# Reading a nanobody interface on a beta/gamma crystallin, one mutation at a time

The target, a beta/gamma crystallin from Methylobacillus: MKWFAMALSTWLLVFASVASASPYADKQVFEEDARQGILKEQSSRDHFQFRGLIVTEFDDSLNLCGEMNKSDEPEWTRFIKVFDKGTERFELVWIEPGDAASEVEDFKKDQFGSYWDRRCSSLR

The starting nanobody (VHH): QLQLVESGGGLVQAGGSMRLSCAASGTISSYTMGWHRQAPGKQRELVAKIFDDAPYYDDSVKGRFTISRDNTKNTVYLQMNSLKVEDTAVYYCAAESPFNSELTYWGQGTQVTVSS

Folding the sequences together gives this model.
Amino acid sequence: MKWFAMALSTWLLVFASVASASPYADKQVFEEDARQGILKEQSSRDHFQFRGLIVTEFDDSLNLCGEMNKSDEPEWTRFIKVFDKGTERFELVWIEPGDAASEVEDFKKDQFGSYWDRRCSSLR
Amino acid sequence: QLQLVESGGGLVQAGGSMRLSCAASGTISSYTMGWHRQAPGKQRELVAKIFDDAPYYDDSVKGRFTISRDNTKNTVYLQMNSLKVEDTAVYYCAAESPFNSELTYWGQGTQVTVSS
């Protein structure tokens, strides 16, 4: 038990310092990966524009929030792309539901709005 | 993989009260949390659901049942008052993903039996 034991001890000390909550230390890299993830979920025939992008970070997640627009359509729609720090994976993009069901209880729209207000309107 | 574990079920007299708890293995703040029930020989049905602080109730339980959540404990509660024999069922906790409408996590269920 030789010099292998000393190498293992050194290795453990180094990795203990890397127990960060996320693989994304650089928010610019996170934003790019999040945008690419959104595009992979969409039809390859469509192209999308993004605007008003912000990155927010919480104990459990990184979020890319903003608006997206399918090419040449006039409507901009809010979206949230969530990275779950626990699973270390992106969720599918969360697109704000439309207003078409005004007479029906729009629980899903309220659900999106609540998350947006808690996780996307918080600057810095 | 979110795991849900229900507790608090058992036997209760009609007119009585009972509180169910659902403990989650991870963060629930982005999920719609809910309670469903299945009586013998019947289909599973929604009882109550909650996102953030906005609840929804099936008409059969309005005014008698209260759903609540504690995100710091990753726990959802169902307070059941004025219990009726027809409330007898297995009660299941559910977490519905807003990211994938087909993705719902379920607990194993807890039996509630209301005797007359």

The site is a helical stretch of the target, E103 to R119, together with nearby D60, V82, E91, L92 and W94. At the start, the nanobody's CDR1 reaches target D60, F107, Q111, Y115 and R119. CDR2 lies against target F107, Q111, S114 and R118, while CDR3 covers target V82, E91, L92 and W94.

All structures and binding effects here are computed, and none is measured. Each step makes one nanobody mutation in the best design so far and is compared with that design. Numbering runs sequentially along each chain, without an antibody scheme.

## 1. A54V

Q: What does A54V, a slightly larger hydrophobic side chain in CDR2, do?

A: Predicted binding is improved, and V54 is carried forward. Alanine only grazes target F107, whereas valine settles against the ring, probably burying more nonpolar surface. The neighbours adjust too: binder Y56 gains contact with target E103 and V104, and binder F51 trades target S114 for W94.

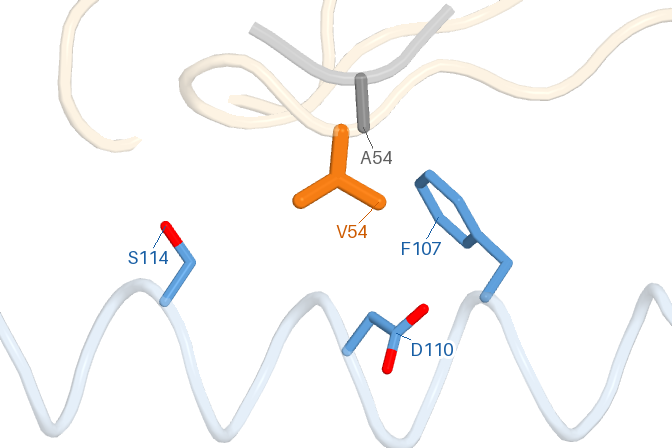
A54V near target F107, D110 and S114, with the old side chain gray, the new one orange and target residues blue. Only one of the repeated predictions is pictured each time, with dashes for its possible hydrogen bonds; a bond that most other predictions lack is treated as absent in the text.

## 2. P98S

Q: How does CDR3 respond to P98S?

A: The mutation is predicted to destabilize the complex severely, so P98 stays. Proline rests against target W94, but with serine the nanobody cannot be placed reliably. Proline both stiffens a loop and offers a nonpolar face to aromatic rings, and losing either property could be responsible.

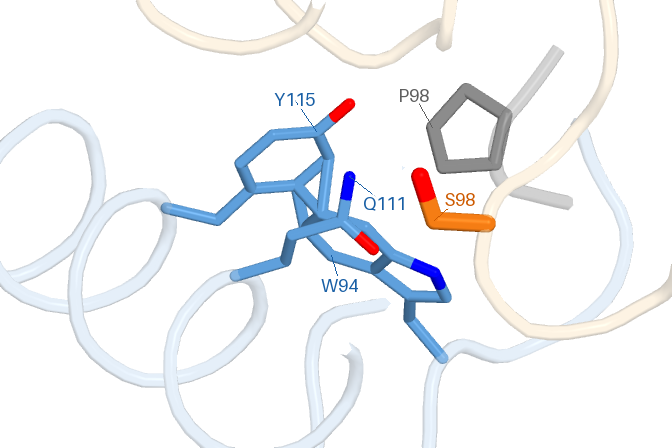
P98S beside target W94, Q111 and Y115.

## 3. S29R

Q: What happens when S29R puts a positive charge in CDR1?

A: Predicted binding is reduced, and S29 is kept. Serine makes only glancing contact with target D60. Arginine forms a salt bridge with it, but also comes close to the positive target R119. That repulsion may outweigh the new ion pair.

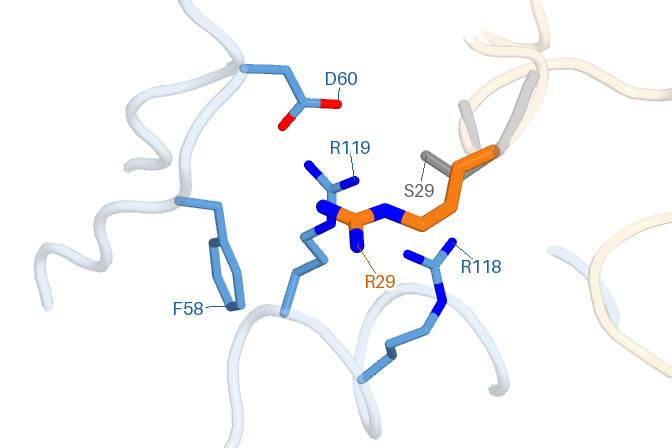
S29R among target F58, D60, R118 and R119.

## 4. T32D

Q: And a negative charge further along CDR1, with T32D?

A: Predicted binding is sharply reduced, so T32 remains. Threonine lies against target F107 and hydrogen bonds to target Q111. The aspartate variant has no dependable binding geometry, plausibly because a carboxylate is costly to strip of water beside an aromatic ring.

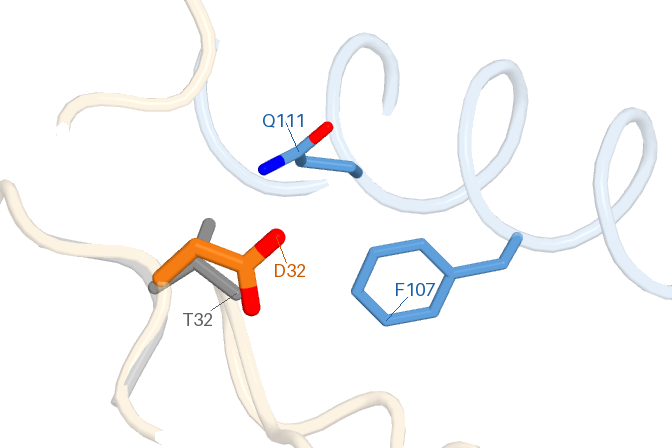
T32D laid onto the earlier design's pose, with target F107 and Q111.

## 5. D52S

Q: What follows when D52S removes a negative charge from CDR2?

A: The complex is predicted to be strongly destabilized, and D52 is retained. Aspartate touches and hydrogen bonds to target S114 while forming a salt bridge with target R118. With serine, the nanobody's placement becomes uncertain. A hydroxyl can hydrogen bond but cannot form an ion pair, so the lost charge is a likely cause.

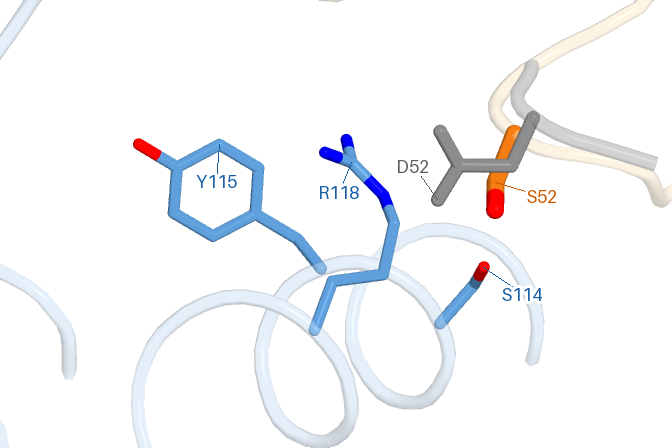
D52S superimposed on the earlier design's pose, with target S114, Y115 and R118.

## 6. P55I

Q: How does the design fare with P55I in CDR2?

A: This mutation is predicted to stabilize the complex, and I55 joins V54 in the best design so far. Both proline and isoleucine merely brush target F107, so the contacts do not explain the gain. Freeing the backbone from proline's ring is one possibility.

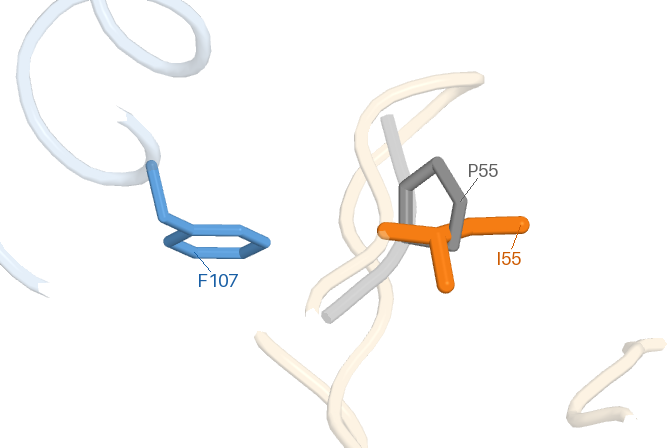
P55I near target F107.

## 7. F99M

Q: What does F99M do by replacing a CDR3 ring with a flexible chain?

A: Predicted binding is essentially unchanged, and F99 stays. Methionine covers the same target residues as phenylalanine: V82, E91 and W94. This patch seems to accept a large nonpolar side chain whether or not it is aromatic.

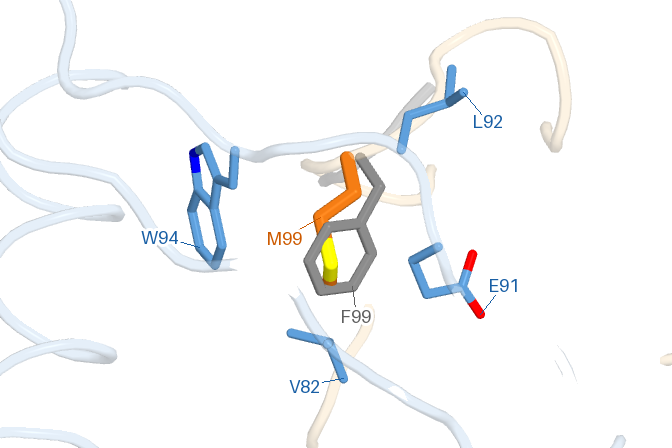
F99M with target V82, E91, L92 and W94.

## 8. N100D

Q: Next door in CDR3, what is the effect of N100D?

A: There is little change in predicted binding, so N100 is kept. Asparagine and aspartate have nearly the same shape, and both lean on target L92. The added charge apparently earns little and costs little here.

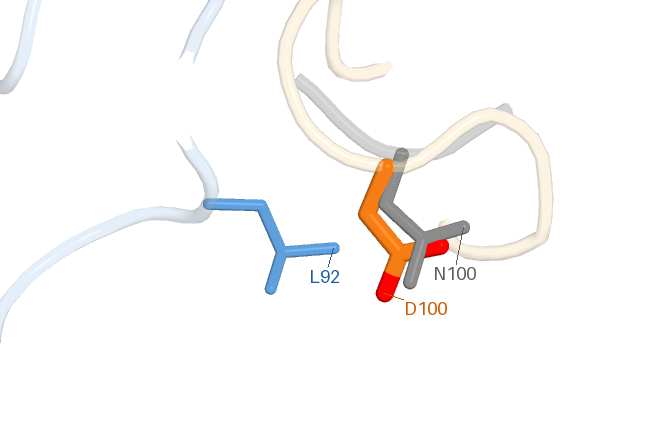
N100D next to target L92.

## 9. T32V

Q: What if T32V swaps the CDR1 threonine's hydroxyl for a methyl?

A: The swap is predicted to destabilize the complex and is dropped. Valine still contacts target F107 and Q111, but the hydrogen bond to Q111 is gone, and binder F51 loses contact with target W94. Together with T32D, this suggests that the position needs both of threonine's features: a nonpolar face and an uncharged hydrogen bonding group.

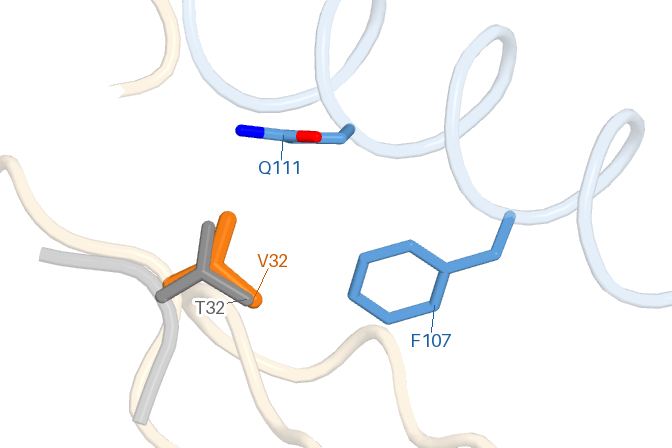
T32V against target F107 and Q111.

## 10. T104V

Q: How does the same swap play out in CDR3, as T104V?

A: Predicted binding stays about level, and T104 remains. Neither side chain keeps a lasting contact with the target, so this hydroxyl has no steady interface bond to lose.

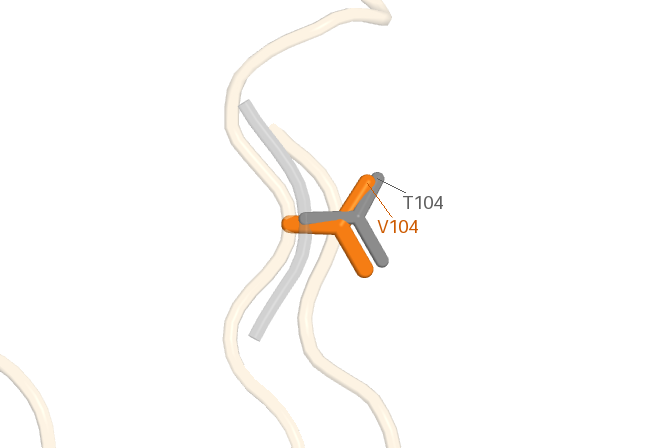
T104V, with no target residue close enough to be drawn.

## 11. I50L

Q: What comes of I50L, which moves a side chain's branch point in CDR2?

A: Predicted binding is about the same, so I50 stays. Isoleucine and leucine each only skim target F107, probably too lightly for their different shapes to matter.

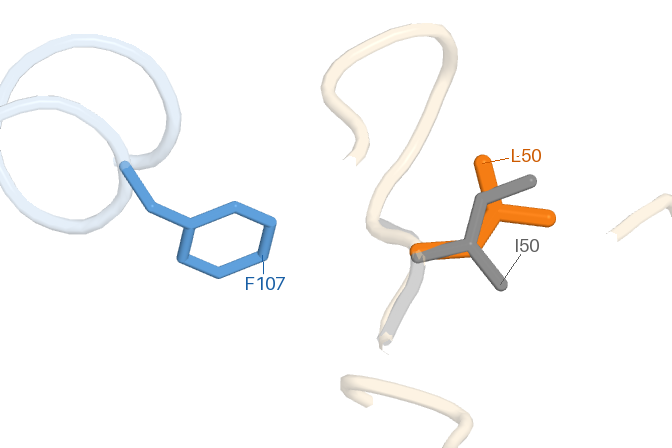
I50L near target F107.

## 12. F51Y

Q: What happens when F51Y adds a hydroxyl to a CDR2 ring?

A: The predicted stability of the complex hardly moves, and F51 is retained. Phenylalanine sits against target W94, Q111 and Y115. Tyrosine instead meets target F107 and Q111 and hydrogen bonds to target R118, while binder D52 loses close packing with target S114 and R118. Gains and losses appear to cancel.

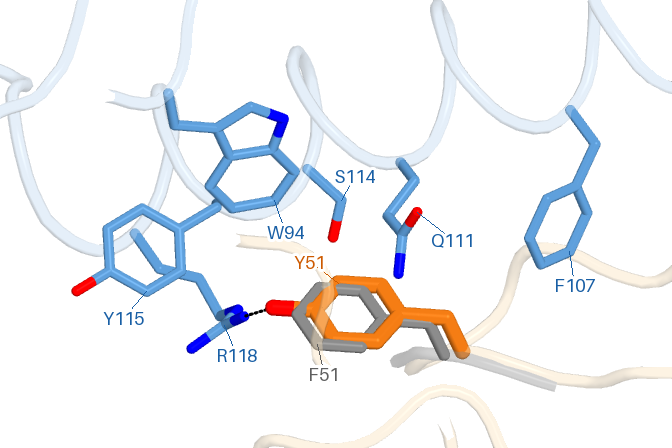
F51Y among target W94, F107, Q111, S114, Y115 and R118.

## 13. D52E

Q: How does a longer acid in CDR2, D52E, compare?

A: It leaves predicted binding effectively unchanged, so D52 stays. Glutamate no longer packs against target S114, but keeps the hydrogen bond to it and the salt bridge with target R118. Set beside D52S, this suggests that charge matters more here than exact length.

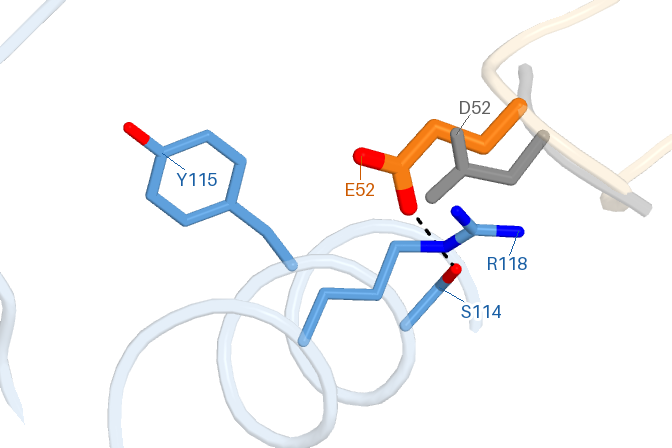
D52E with target S114, Y115 and R118.

## 14. S30D

Q: What does S30D do by adding an acid to CDR1?

A: Predicted binding is improved, and D30 is carried forward with V54 and I55. In the preceding design, serine has no persistent target contact. Aspartate forms salt bridges with target R118 and R119, which seem to outweigh its proximity to the negative target D60. Binder F99 also gains contact with target Y115, while binder D52 loses packing against R118 but keeps its salt bridge.

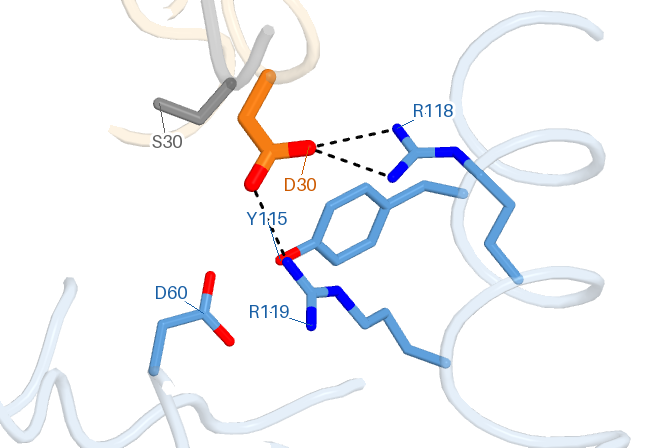
S30D among target D60, Y115, R118 and R119.

## 15. D30Y

Q: What if D30Y puts an aromatic ring at that same position?

A: Predicted binding is greatly reduced, so D30 holds its place. Tyrosine contacts target D84 and Y115 and hydrogen bonds to D84, but the arginine salt bridges from this position disappear. Elsewhere, binder S29 gains a hydrogen bond to target D60 and binder D52 regains packing against target R118, while binder Y56 and F99 lose target V104 and Y115, respectively. The new contacts seem a poor trade for the lost ion pairs and packing.

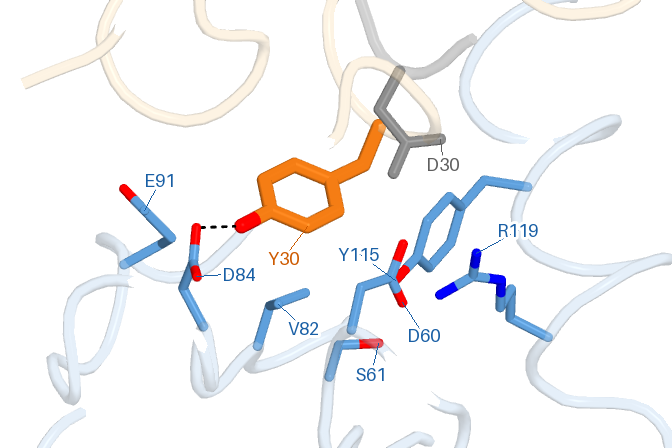
D30Y with nearby target residues, including D60, D84, Y115 and R119.

## 16. K49A

Q: What is the result of trimming a CDR2 lysine with K49A?

A: Predicted binding is roughly unchanged, and K49 is kept. Alanine contacts target F107 as lysine does, which suggests that the charged tip adds little.

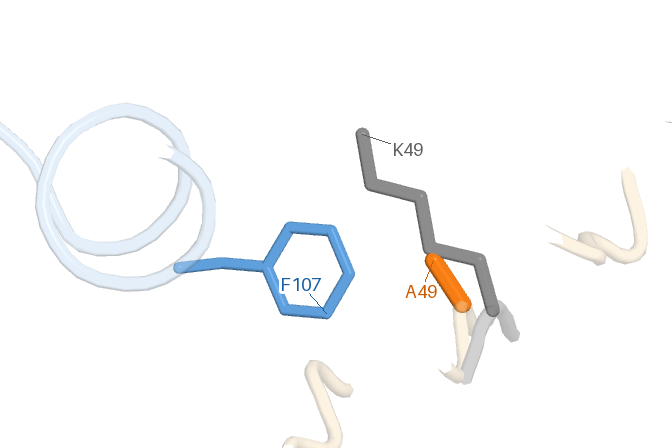
K49A beside target F107.

## 17. F99R

Q: How does CDR3 respond to the long, charged side chain of F99R?

A: The mutation is predicted to destabilize the complex greatly, so F99 stays. Arginine still lies against target E91 and W94, but loses target V82 and replaces packing against target Y115 with a hydrogen bond. Binder P98 gains contact with target Q111. Since methionine is tolerated here, the likely problem is a charge in a largely nonpolar patch, with no salt bridge to E91 to compensate.

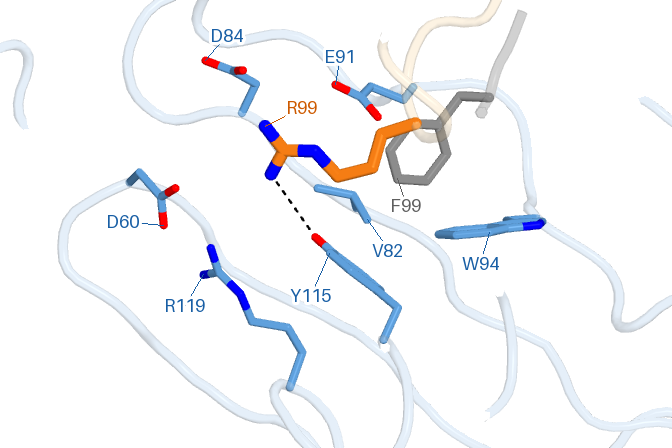
F99R with surrounding target residues, including V82, E91, W94 and Y115.

## What this target wants from a binder

The best design overall carries S30D/A54V/P55I: QLQLVESGGGLVQAGGSMRLSCAASGTISDYTMGWHRQAPGKQRELVAKIFDDVIYYDDSVKGRFTISRDNTKNTVYLQMNSLKVEDTAVYYCAAESPFNSELTYWGQGTQVTVSS

Its predicted binding is greatly improved over the start, and its interface is modelled with confidence.

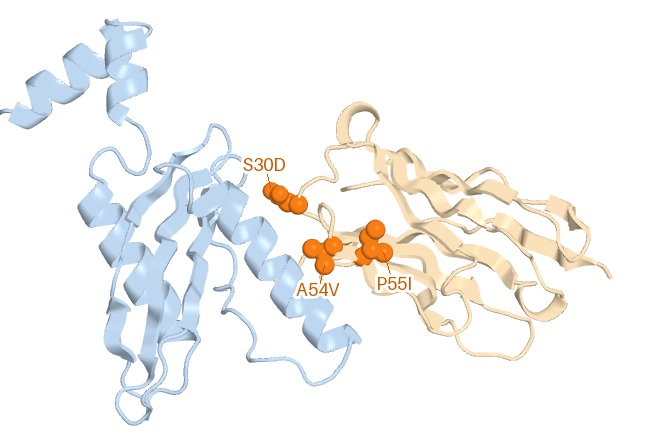
The whole final complex, with the target pale blue, the binder pale orange and the side chains of S30D/A54V/P55I as orange spheres.

The predictions favor acids facing target R118 and R119: aspartate at binder position 30, and aspartate or glutamate at 52. Around target F107, they favor valine over alanine at binder position 54, and threonine at 32, where it also hydrogen bonds to target Q111. Isoleucine is preferred to proline at binder position 55, for reasons the contacts leave open.

Over target W94 and its neighbours, the predictions favor binder P98 and a large nonpolar residue at 99, either phenylalanine or methionine. Binder position 51 accepts phenylalanine or tyrosine, and positions 49, 50, 100 and 104 tolerate the one substitution tried at each. Binder Y56 rests on target E103, V104 and F107, and the binder's framework K62 forms a salt bridge with E103, but neither is varied here.

The changes to avoid in the binder are arginine at 29 or 99, tyrosine at 30, aspartate or valine at 32, and serine at 52 or 98. A new hydrogen bond or salt bridge does not by itself improve predicted binding. The favored design pairs acids with the target's arginines and keeps its aromatic rings covered by nonpolar surface.